The target is a TetR family transcriptional regulator from Ligilactobacillus salivarius.

Target sequence: MKKQQARRKEALGNSLLVLLRKEPLEKITVDQICREAGVHRSTFYRYFTDKFDLLKYSFLTFMVAELDPHDTINSVVTMIGNDKPLFRNVLINNNDVTLMNIITNMLSEQLLQGSKEDTENFTDINWVRNALSTSAVPEMTAKMIAGGVLTVVVDWVEQNFQTPEGELIDFFRNFMP

Starting binder sequence: MAYLFLSEEDIEELKELARKSGDKEGMESEVARRAREGAEEEGDDDDEEWERALEEIFDEIFA

The two are predicted to dock like this:
């Protein structure tokens, strides 16, 4: 059986995702998250420093872990397209640039982890893998790739997902030879 | 409480910082951070006891 600690963290994480389908992250409070999860505020602070820390946990635990490592871009684009209210409330309905920095750094870390480890998440595309493996400055390279990818995805969300998912996926796969 | 290592002086300091801050969630995070550091120095703590003690401190600081 899972530890009681893991169950409580997952309850908090799922509660944040439920709330994000209804409201932008900037409008969600720790009290709302705790009420949704059925726990006290002290339980939240036992495990997480703030709601952004919880957001990172939720994405890693419930979204990144479900990606297909052999076709990461398709998995990501499809996931966003299947949960449009949540991703609007994370990616565009906030005024706080800190959130975009957190998301960019999280993607950058996943790109670096894929290039160094047995995992292939986010590096299953040849030009991404080649850029990271040949770079003298892989951390900066990962950040540049993450920033560019997120900018295109944010534009896609802002246009109300007008570009078909297949066209977006093909763009990312074929961006460079 | 012993689990949290926050003296009456510490609590009065945190009350003053909370009054000045205007960022309640930021101050809650700071109080919890100090409480975690104190518990780790003394050893393992019980989640239920730590959480109950923190709730009491939150009530005092943010009353």
């Amino acid at each position: 059986m899972k530890k009681q600690q893991a169950r409580r963290k997952e309850a908090l994480g799922n509660s944040l995702l439920v709330l994000l389908r209804k409201e932008p992250l900037e409008k969600i409070t720790v009290d709302q998250i705790c009420r949704e999860a059925g726990v006290h505020r002290s339980t939240f602070y036992r495990y997480f420093t703030d709601k952004f820390d919880l957001l990172k946990y939720s994405f890693l635990t419930f979204m990144v872990a479900e990606l297909d490592p052999h076709d990461t871009i398709n998995s990501v684009v499809t996931m966003i397209g299947n949960d449009k209210p949540l991703f609007r409330n994370v990616l565009i309905n906030n005024n706080d640039v800190t959130l975009m920095n957190i998301i960019t750094n999280m993607l950058s870390e996943q790109l670096l982890q894929g290039s160094k480890e047995d995992t292939e998440n986010f590096t299953d595309i040849n030009w991404v893998r080649n850029a990271l493996s040949t770079s003298a400055v892989p951390e900066m390279t990962a950040k540049m790739i993450a920033g560019g990818v997120l900018t295109v995805v944010v534009d896609w969300v802002e246009q109300n997902f007008q570009t078909p998912e297949g066209e977006l996926i093909d763009f990312f796969r074929n961006f460079m030879p | 409480m012993a689990y949290l290592f926050l003296s009456e002086e510490d609590i009065e300091e945190l009350k003053e910082l909370a009054r000045k801050s205007g960022d309640k969630e930021g101050m809650e995070s700071e109080v919890a951070r100090r409480a975690r550091e104190g518990a780790e120095e003394e050893g393992d703590d019980d989640d239920e006891e730590w959480e109950r003690a923190l709730e009491e401190i939150f009530d005092e600081i943010f009353a």

Every structure and binding outcome here is predicted by computation, and none has been measured.

## Variant 1: E55D

E55, on the binder's third helix, lies against target H40 and S42 and hydrogen bonds to the serine. Shortening it to aspartate is predicted to be harmless but brings no gain, so the starting design remains the parent sequence. D55 keeps the H40 contact and the hydrogen bond, which probably explains why the missing methylene matters so little.

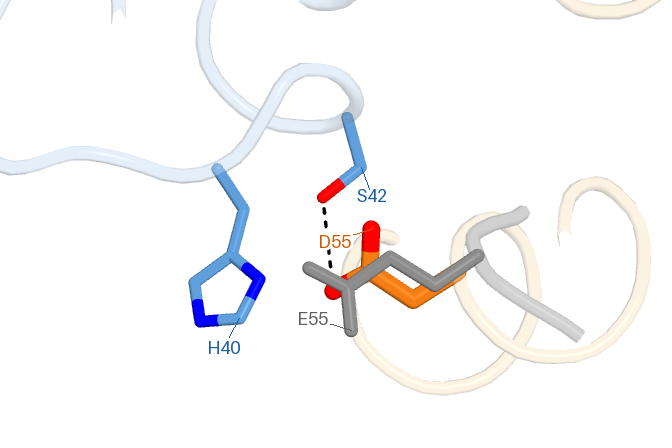
E55D beside target H40 and S42, with the old side chain in gray, the new one in orange and target residues in blue. These views use one predicted model apiece and draw its polar contacts as dashes; the text follows the consensus of the predictions, so the two can differ.

## Variant 2: K24W+D45S

Binder K24, on helix 2, sits near the like charge of target R41, while D45, in a binder loop, forms a salt bridge with target R46. The variant is a poorer predicted binder and is dropped. W24 finds no lasting partner, and S45 holds R46 only through a backbone hydrogen bond. Either the lost charge or an exposed tryptophan could be responsible.

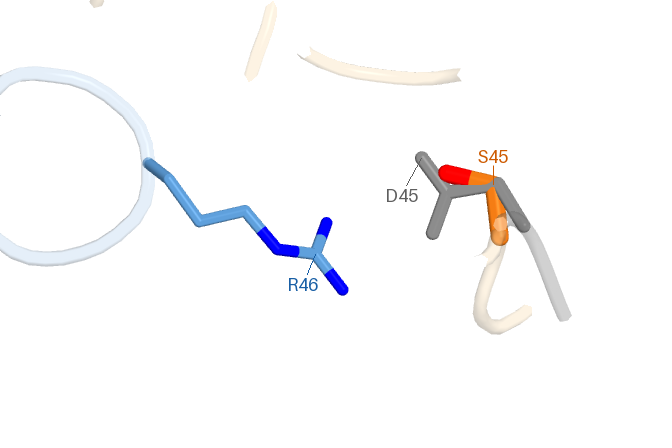
D45S next to target R46.

## Variant 3: E25R+E51D

On helix 2, binder E25 rests against target T29 and V30 and hydrogen bonds to the V30 backbone. On helix 3, E51 pairs with target R8 and both touches and hydrogen bonds to S42 and T43. This variant is expected to be a much weaker binder, and the parent sequence stays. It cannot be placed reliably on the target. Arginine's side chain cannot accept a hydrogen bond as glutamate's does, a plausible cost at position 25, though E51D may contribute.

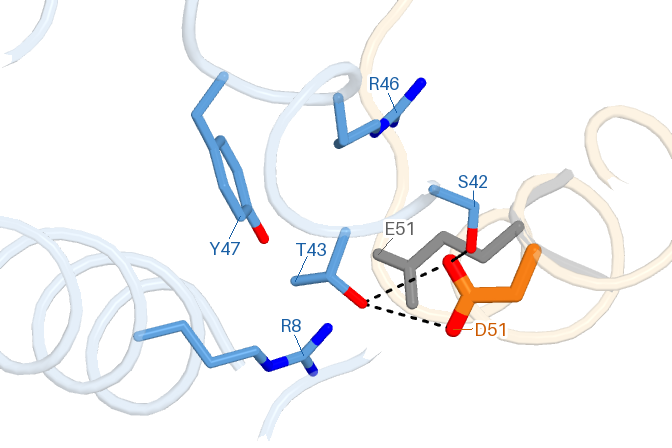
E51D among target R8, S42, T43, R46 and Y47.

## Variant 4: E25Y

Here the binder glutamate that meets target T29 and V30 is replaced on its own. Tyrosine is predicted to be harmful and is not kept. The binding geometry becomes uncertain, so no new contacts can be assigned. A carboxylate suits an exposed backbone NH near the start of a helix, where V30 lies, and a bulky neutral ring is probably a poor substitute.

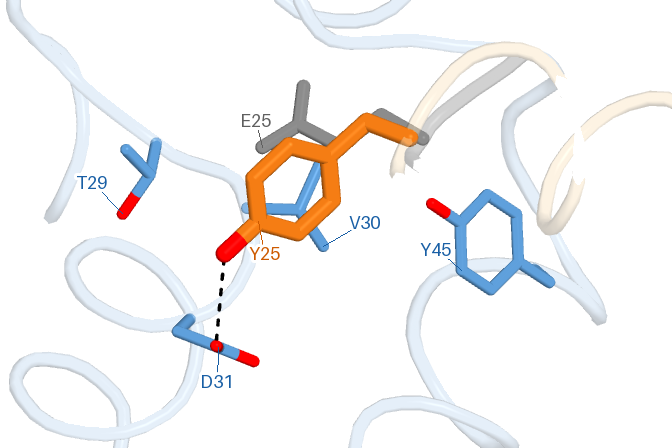
E25Y with target T29, V30, D31 and Y45.

## Variant 5: E28M+E51F

Binder E28 lies against target R41 and Y45, with a salt bridge to the first and a hydrogen bond to the second, while E51 engages target R8, S42 and T43. Making both hydrophobic gives a far poorer predicted binder, which is discarded. No dependable arrangement of the complex emerges. Losing the charge opposite R41 may hurt, as may forcing a rigid ring against S42 and T43.

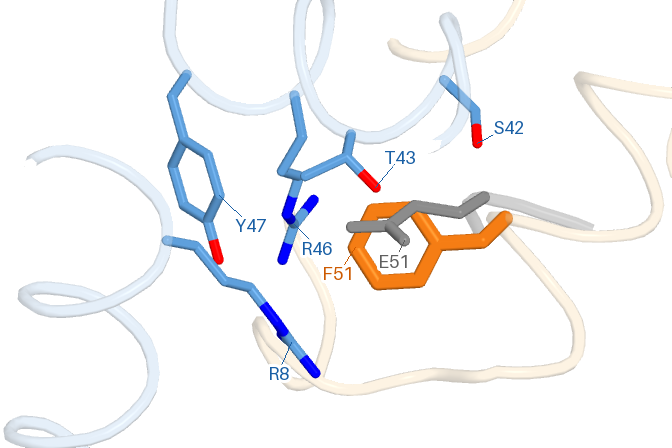
E51F with target R8, S42, T43, R46 and Y47.

## Variant 6: D47E+F58W

On binder helix 3, D47 forms a salt bridge with target R46 and a hydrogen bond with Y47, and F58 touches target Y45. Enlarging both is predicted to be harmful, so neither is retained. E47 keeps the salt bridge but hydrogen bonds to target Q5 in place of Y47. W58 spreads over target R41, S42 and Y45, while binder E28 loses its packing against R41 and its bond to Y45. The indole may be crowding E28, although the changes at position 47 could matter as much.

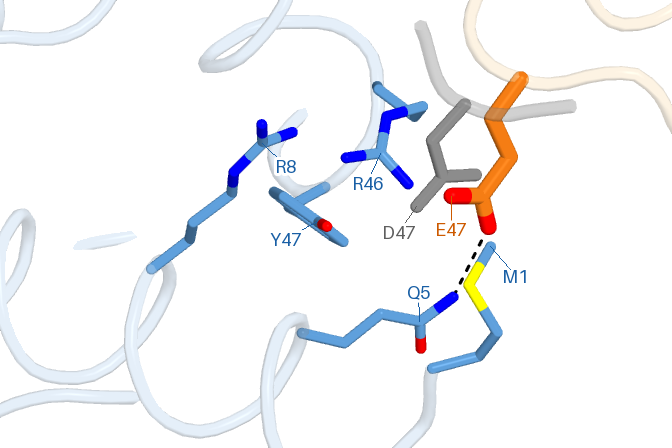
D47E near target Q5, R8, R46 and Y47.

## Variant 7: L4I

L4 lies in a loop near the binder's N terminus and has no persistent contact with the target. Isoleucine leaves predicted binding essentially unchanged, and the parent sequence stands. I4 also stays clear of the interface, so the altered branching presumably has nothing to act on.

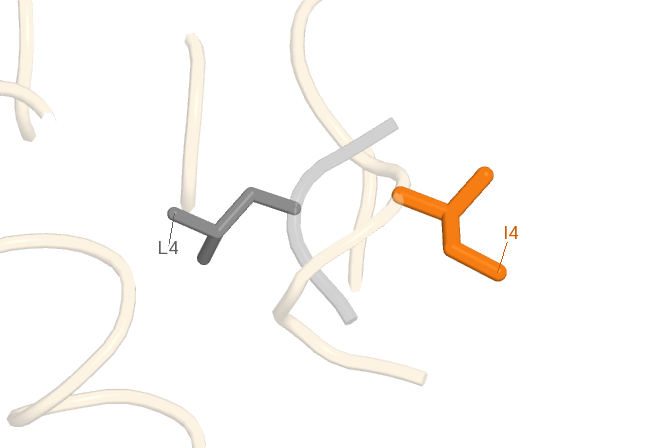
L4I, with no target residue near enough to show.

## Variant 8: M1S+E51M

Binder M1 has no regular partner on the target, whereas E51 pairs with target R8 and contacts S42 and T43. The variant is expected to be a stronger binder and becomes the parent sequence. M51 gives up the salt bridge and the T43 hydrogen bond, but keeps the backbone bond to S42 and lies along target S42, T43 and R46. Meanwhile, binder E48 takes over the pairing with R8. A flexible nonpolar chain seems to fit this patch, making E51M the likelier cause, though it is not tested alone.

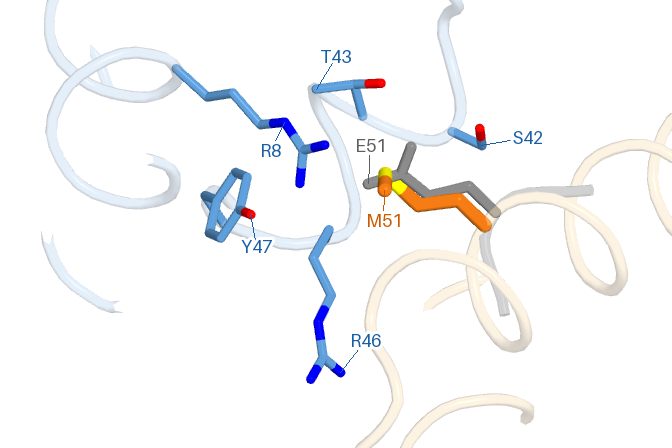
E51M amid target R8, S42, T43, R46 and Y47.

## Variant 9: R36E

R36, on binder helix 2, hydrogen bonds to the backbone of target Y45 and R46, and lies against R46 despite their shared charge. Reversing its charge is predicted to be very harmful, and arginine stays. The complex is no longer well defined. The likely reason is that backbone carbonyls need a hydrogen bond donor, which glutamate's side chain cannot supply, however attractive the nearby arginine looks.

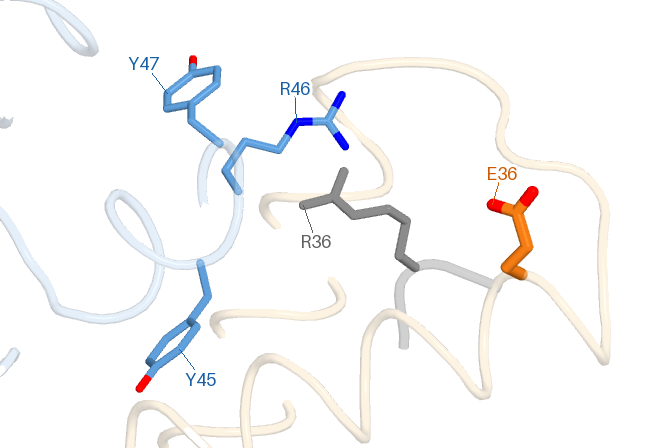
R36E, overlaid on the earlier design's pose, with target Y45, R46 and Y47.

## Variant 10: E28D

Binder E28 still touches target R41 and Y45, pairing with the arginine and hydrogen bonding to the tyrosine. Aspartate makes a better predicted binder and is carried forward. D28 retains the salt bridge and touches both residues, but loses the hydrogen bond and sits near the like charge of target D31. Binder F58 also leaves Y45. These contacts do not explain the gain, though a shorter chain may hold R41 with less loss of flexibility.

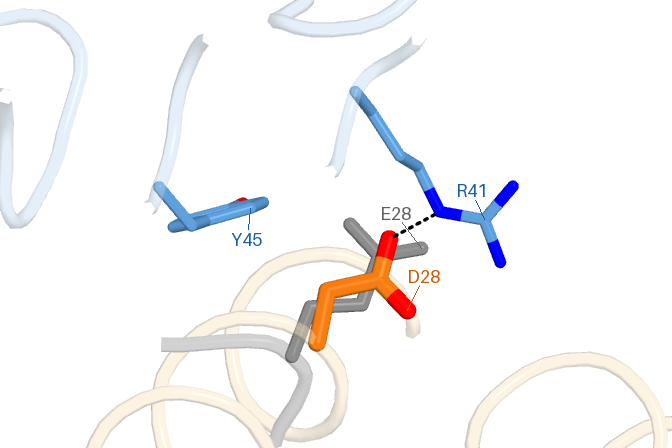
E28D beside target R41 and Y45.

## Variant 11: E25D

In the parent sequence, E25 touches target V30 and hydrogen bonds to its backbone. With aspartate here, the design is expected to be a much weaker binder, so glutamate remains. D25 keeps both interactions and touches target T29 as well. Elsewhere, binder F58 regains target Y45 and binder D47 loses its bond to target Y47. The local contacts hardly account for such a drop, but perhaps reaching V30 with a shorter chain shifts the whole binder.

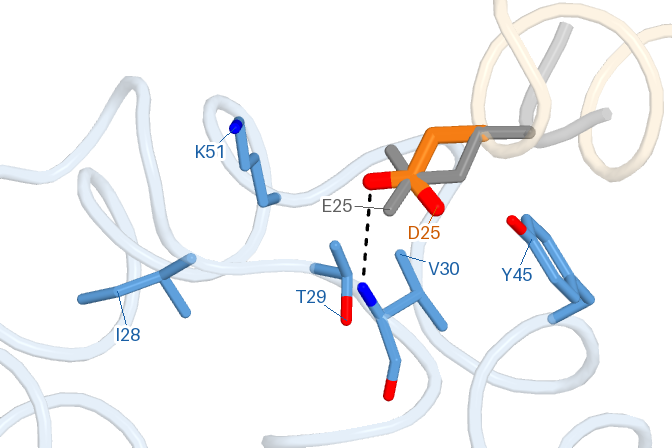
E25D with target I28, T29, V30, Y45 and K51.

## Variant 12: R36K+W50F

Binder R36 bonds to the backbone of target Y45 and R46, and W50, on helix 3, rests against the same two residues. Together the substitutions are predicted to be helpful, and both enter the parent sequence. K36 still bonds to the Y45 backbone and touches R46, while F50 contacts only R46. Binder D47 adds a salt bridge to target R8, and F58 meets target S42. Smaller side chains may let the helices settle more snugly while preserving a donor at 36, but neither substitution can be credited separately.

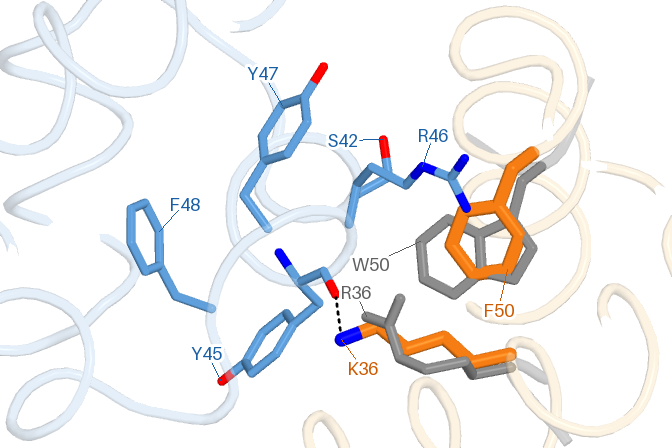
R36K+W50F with target S42, Y45, R46, Y47 and F48.

## Variant 13: A35V+E60A

Neither A35 on binder helix 2 nor E60 on helix 3 consistently touches the target. The pair is predicted to be harmless, with no advantage, and is not adopted. V35 and A60 likewise stay out of the interface, which probably accounts for the tolerance.

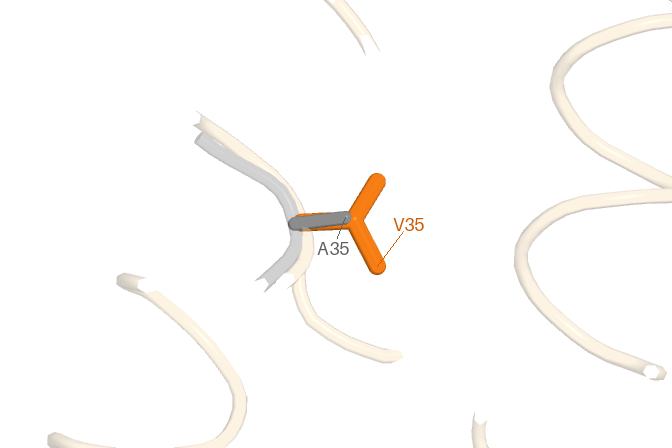
A35V, with no target residue within drawing range.

## Variant 14: E25D+A35V

Binder E25 now touches target T29 and V30 and bonds to the V30 backbone, while A35 has no target partner. The result is a far poorer predicted binder, and the parent sequence is retained. D25 holds V30, loses T29 and adds a backbone hydrogen bond with target Y45, while V35 remains uninvolved. Binder E55 gains packing against target S42, but D47 loses target R8 and M51 loses target R46. Given variants 11 and 13, the aspartate is the probable cause.

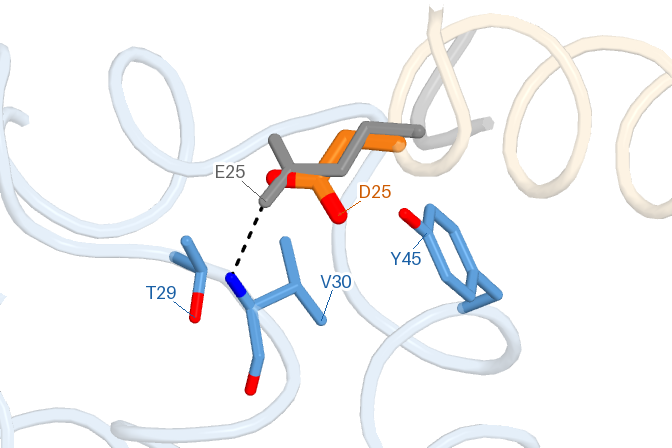
E25D near target T29, V30 and Y45.

## Variant 15: G26A+F62Y

G26 on binder helix 2 makes no sustained target contact, and F62 on helix 3 only grazes target R41. Predicted binding is about the same, so neither substitution is kept. A26 finds no partner and Y62 stays at the fringe of R41, although binder K36 adds a bond to the target R46 backbone. Both positions seem peripheral enough to accept a small addition.

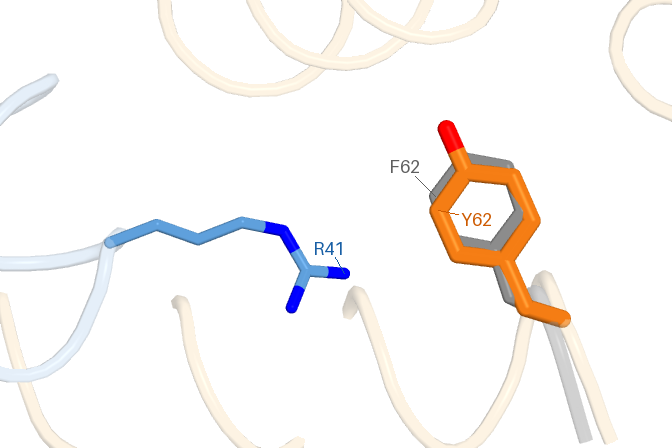
F62Y next to target R41.

## Variant 16: L17M

L17 belongs to the binder's first helix and does not engage the target. Methionine is predicted to be neutral, leaving the parent sequence as it is. M17 makes no steady contact either. Binder D45 loses its backbone hydrogen bond with target R46, which suggests that this bond contributes little.

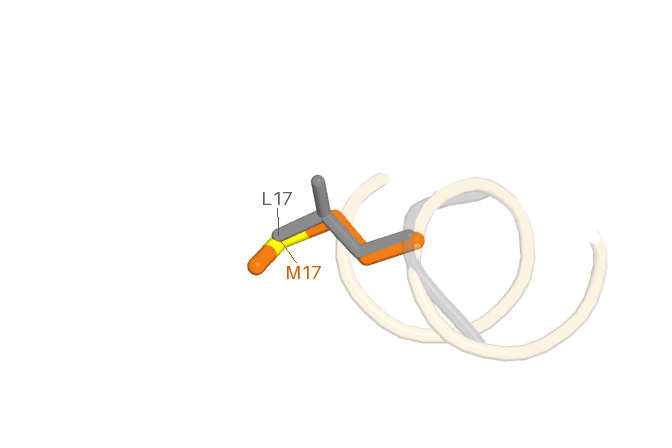
L17M, with no target residue close enough to appear.

## Variant 17: D47W

Binder D47 now forms salt bridges with target R8 and R46, lies against R46 and Y47, and hydrogen bonds to Y47. Tryptophan is predicted to be very harmful and is rejected. The variant has no trustworthy position on the target. A large neutral ring presumably cannot replace a compact negative charge shared by two arginines and a tyrosine.

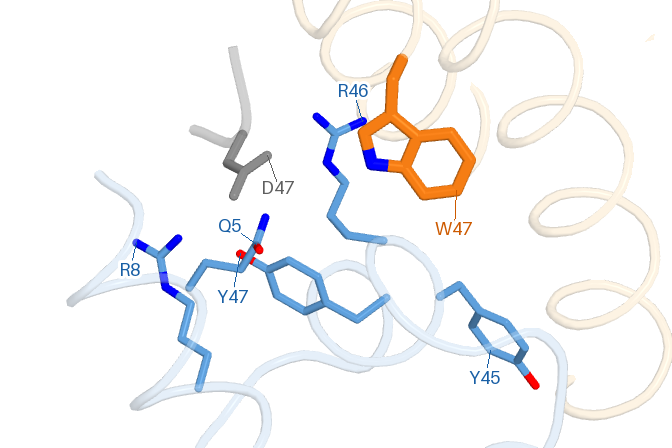
D47W, superimposed on the earlier design's pose, with target Q5, R8, Y45, R46 and Y47.

## Variant 18: S29F+E55L

S29 on binder helix 2 touches target Y45 and bonds to the T49 backbone, while binder E55 touches target H40 and bonds to S42. This variant is expected to be a far weaker binder and is set aside. Its placement is too uncertain to reveal new contacts. Both substitutions remove hydrogen bonding groups, and phenylalanine may not fit the serine's space, but their effects cannot be separated.

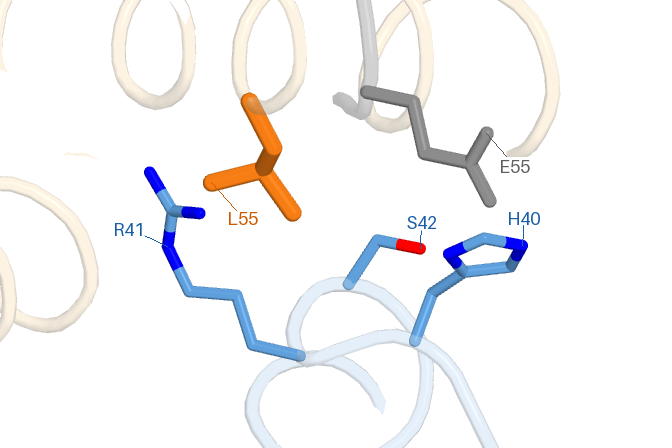
E55L, laid over the earlier design's pose, with target H40, R41 and S42.

## Variant 19: E25D

Binder E25, which contacts target T29 and V30, is shortened alone in the current parent sequence. It again yields a much poorer predicted binder, and glutamate is kept. D25 makes the same contacts as in variant 14, and binder E55 again packs against target S42. Binder D47 loses target R8, F58 loses target S42, and D45 loses its backbone bond with target R46. These distant changes support the idea that side chain length at 25 sets how the whole binder sits.

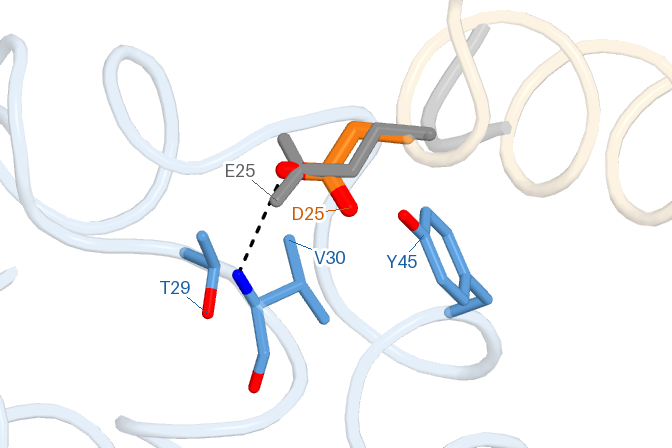
E25D alongside target T29, V30 and Y45.

## What the target wants

The best design has this sequence: SAYLFLSEEDIEELKELARKSGDKEGMDSEVARRAKEGAEEEGDDDDEEFMRALEEIFDEIFA

It carries M1S+E28D+R36K+W50F+E51M and is expected to be a much stronger binder than the starting design, with a confidently modelled interface.

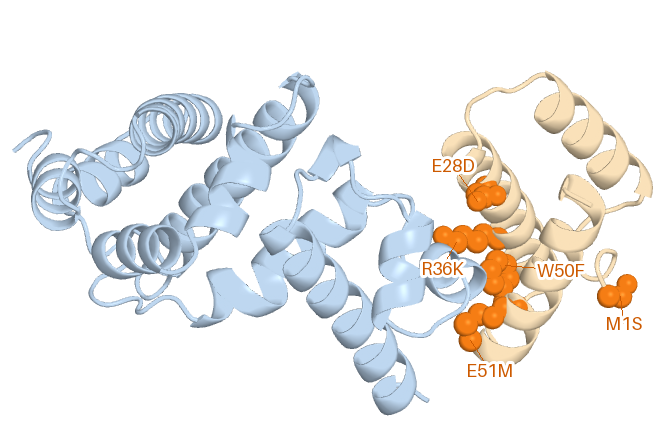
The final complex, with the target in pale blue, the binder in pale orange and side chains that differ from the start as orange spheres.

The predictions favor two binder helices that bring acidic groups to target R8, R41 and R46, pack around S42 and Y45, and satisfy exposed backbone groups. On binder helix 2, position 25 prefers glutamate for the target V30 backbone, whereas 28 does better with aspartate opposite target R41, so the best length of an acid depends on its site. Position 36 appears to need a donor, lysine or arginine, for the target Y45 backbone.

On helix 3, the predictions favor aspartate at 47 between target R8 and R46. They also favor methionine at 51, with binder E48 covering R8, and phenylalanine at 50, although each arrives with a second substitution. Position 55 accepts either acid, and a small polar residue at 29 on helix 2 looks worth preserving.

The clearest things to avoid are aspartate or tyrosine at 25, glutamate at 36 and tryptophan at 47. Added aromatic bulk at 24, 29, 51 or 58 is also suspect, though seen only in pairs. Modest substitutions outside the interface, taken by themselves, make little predicted difference.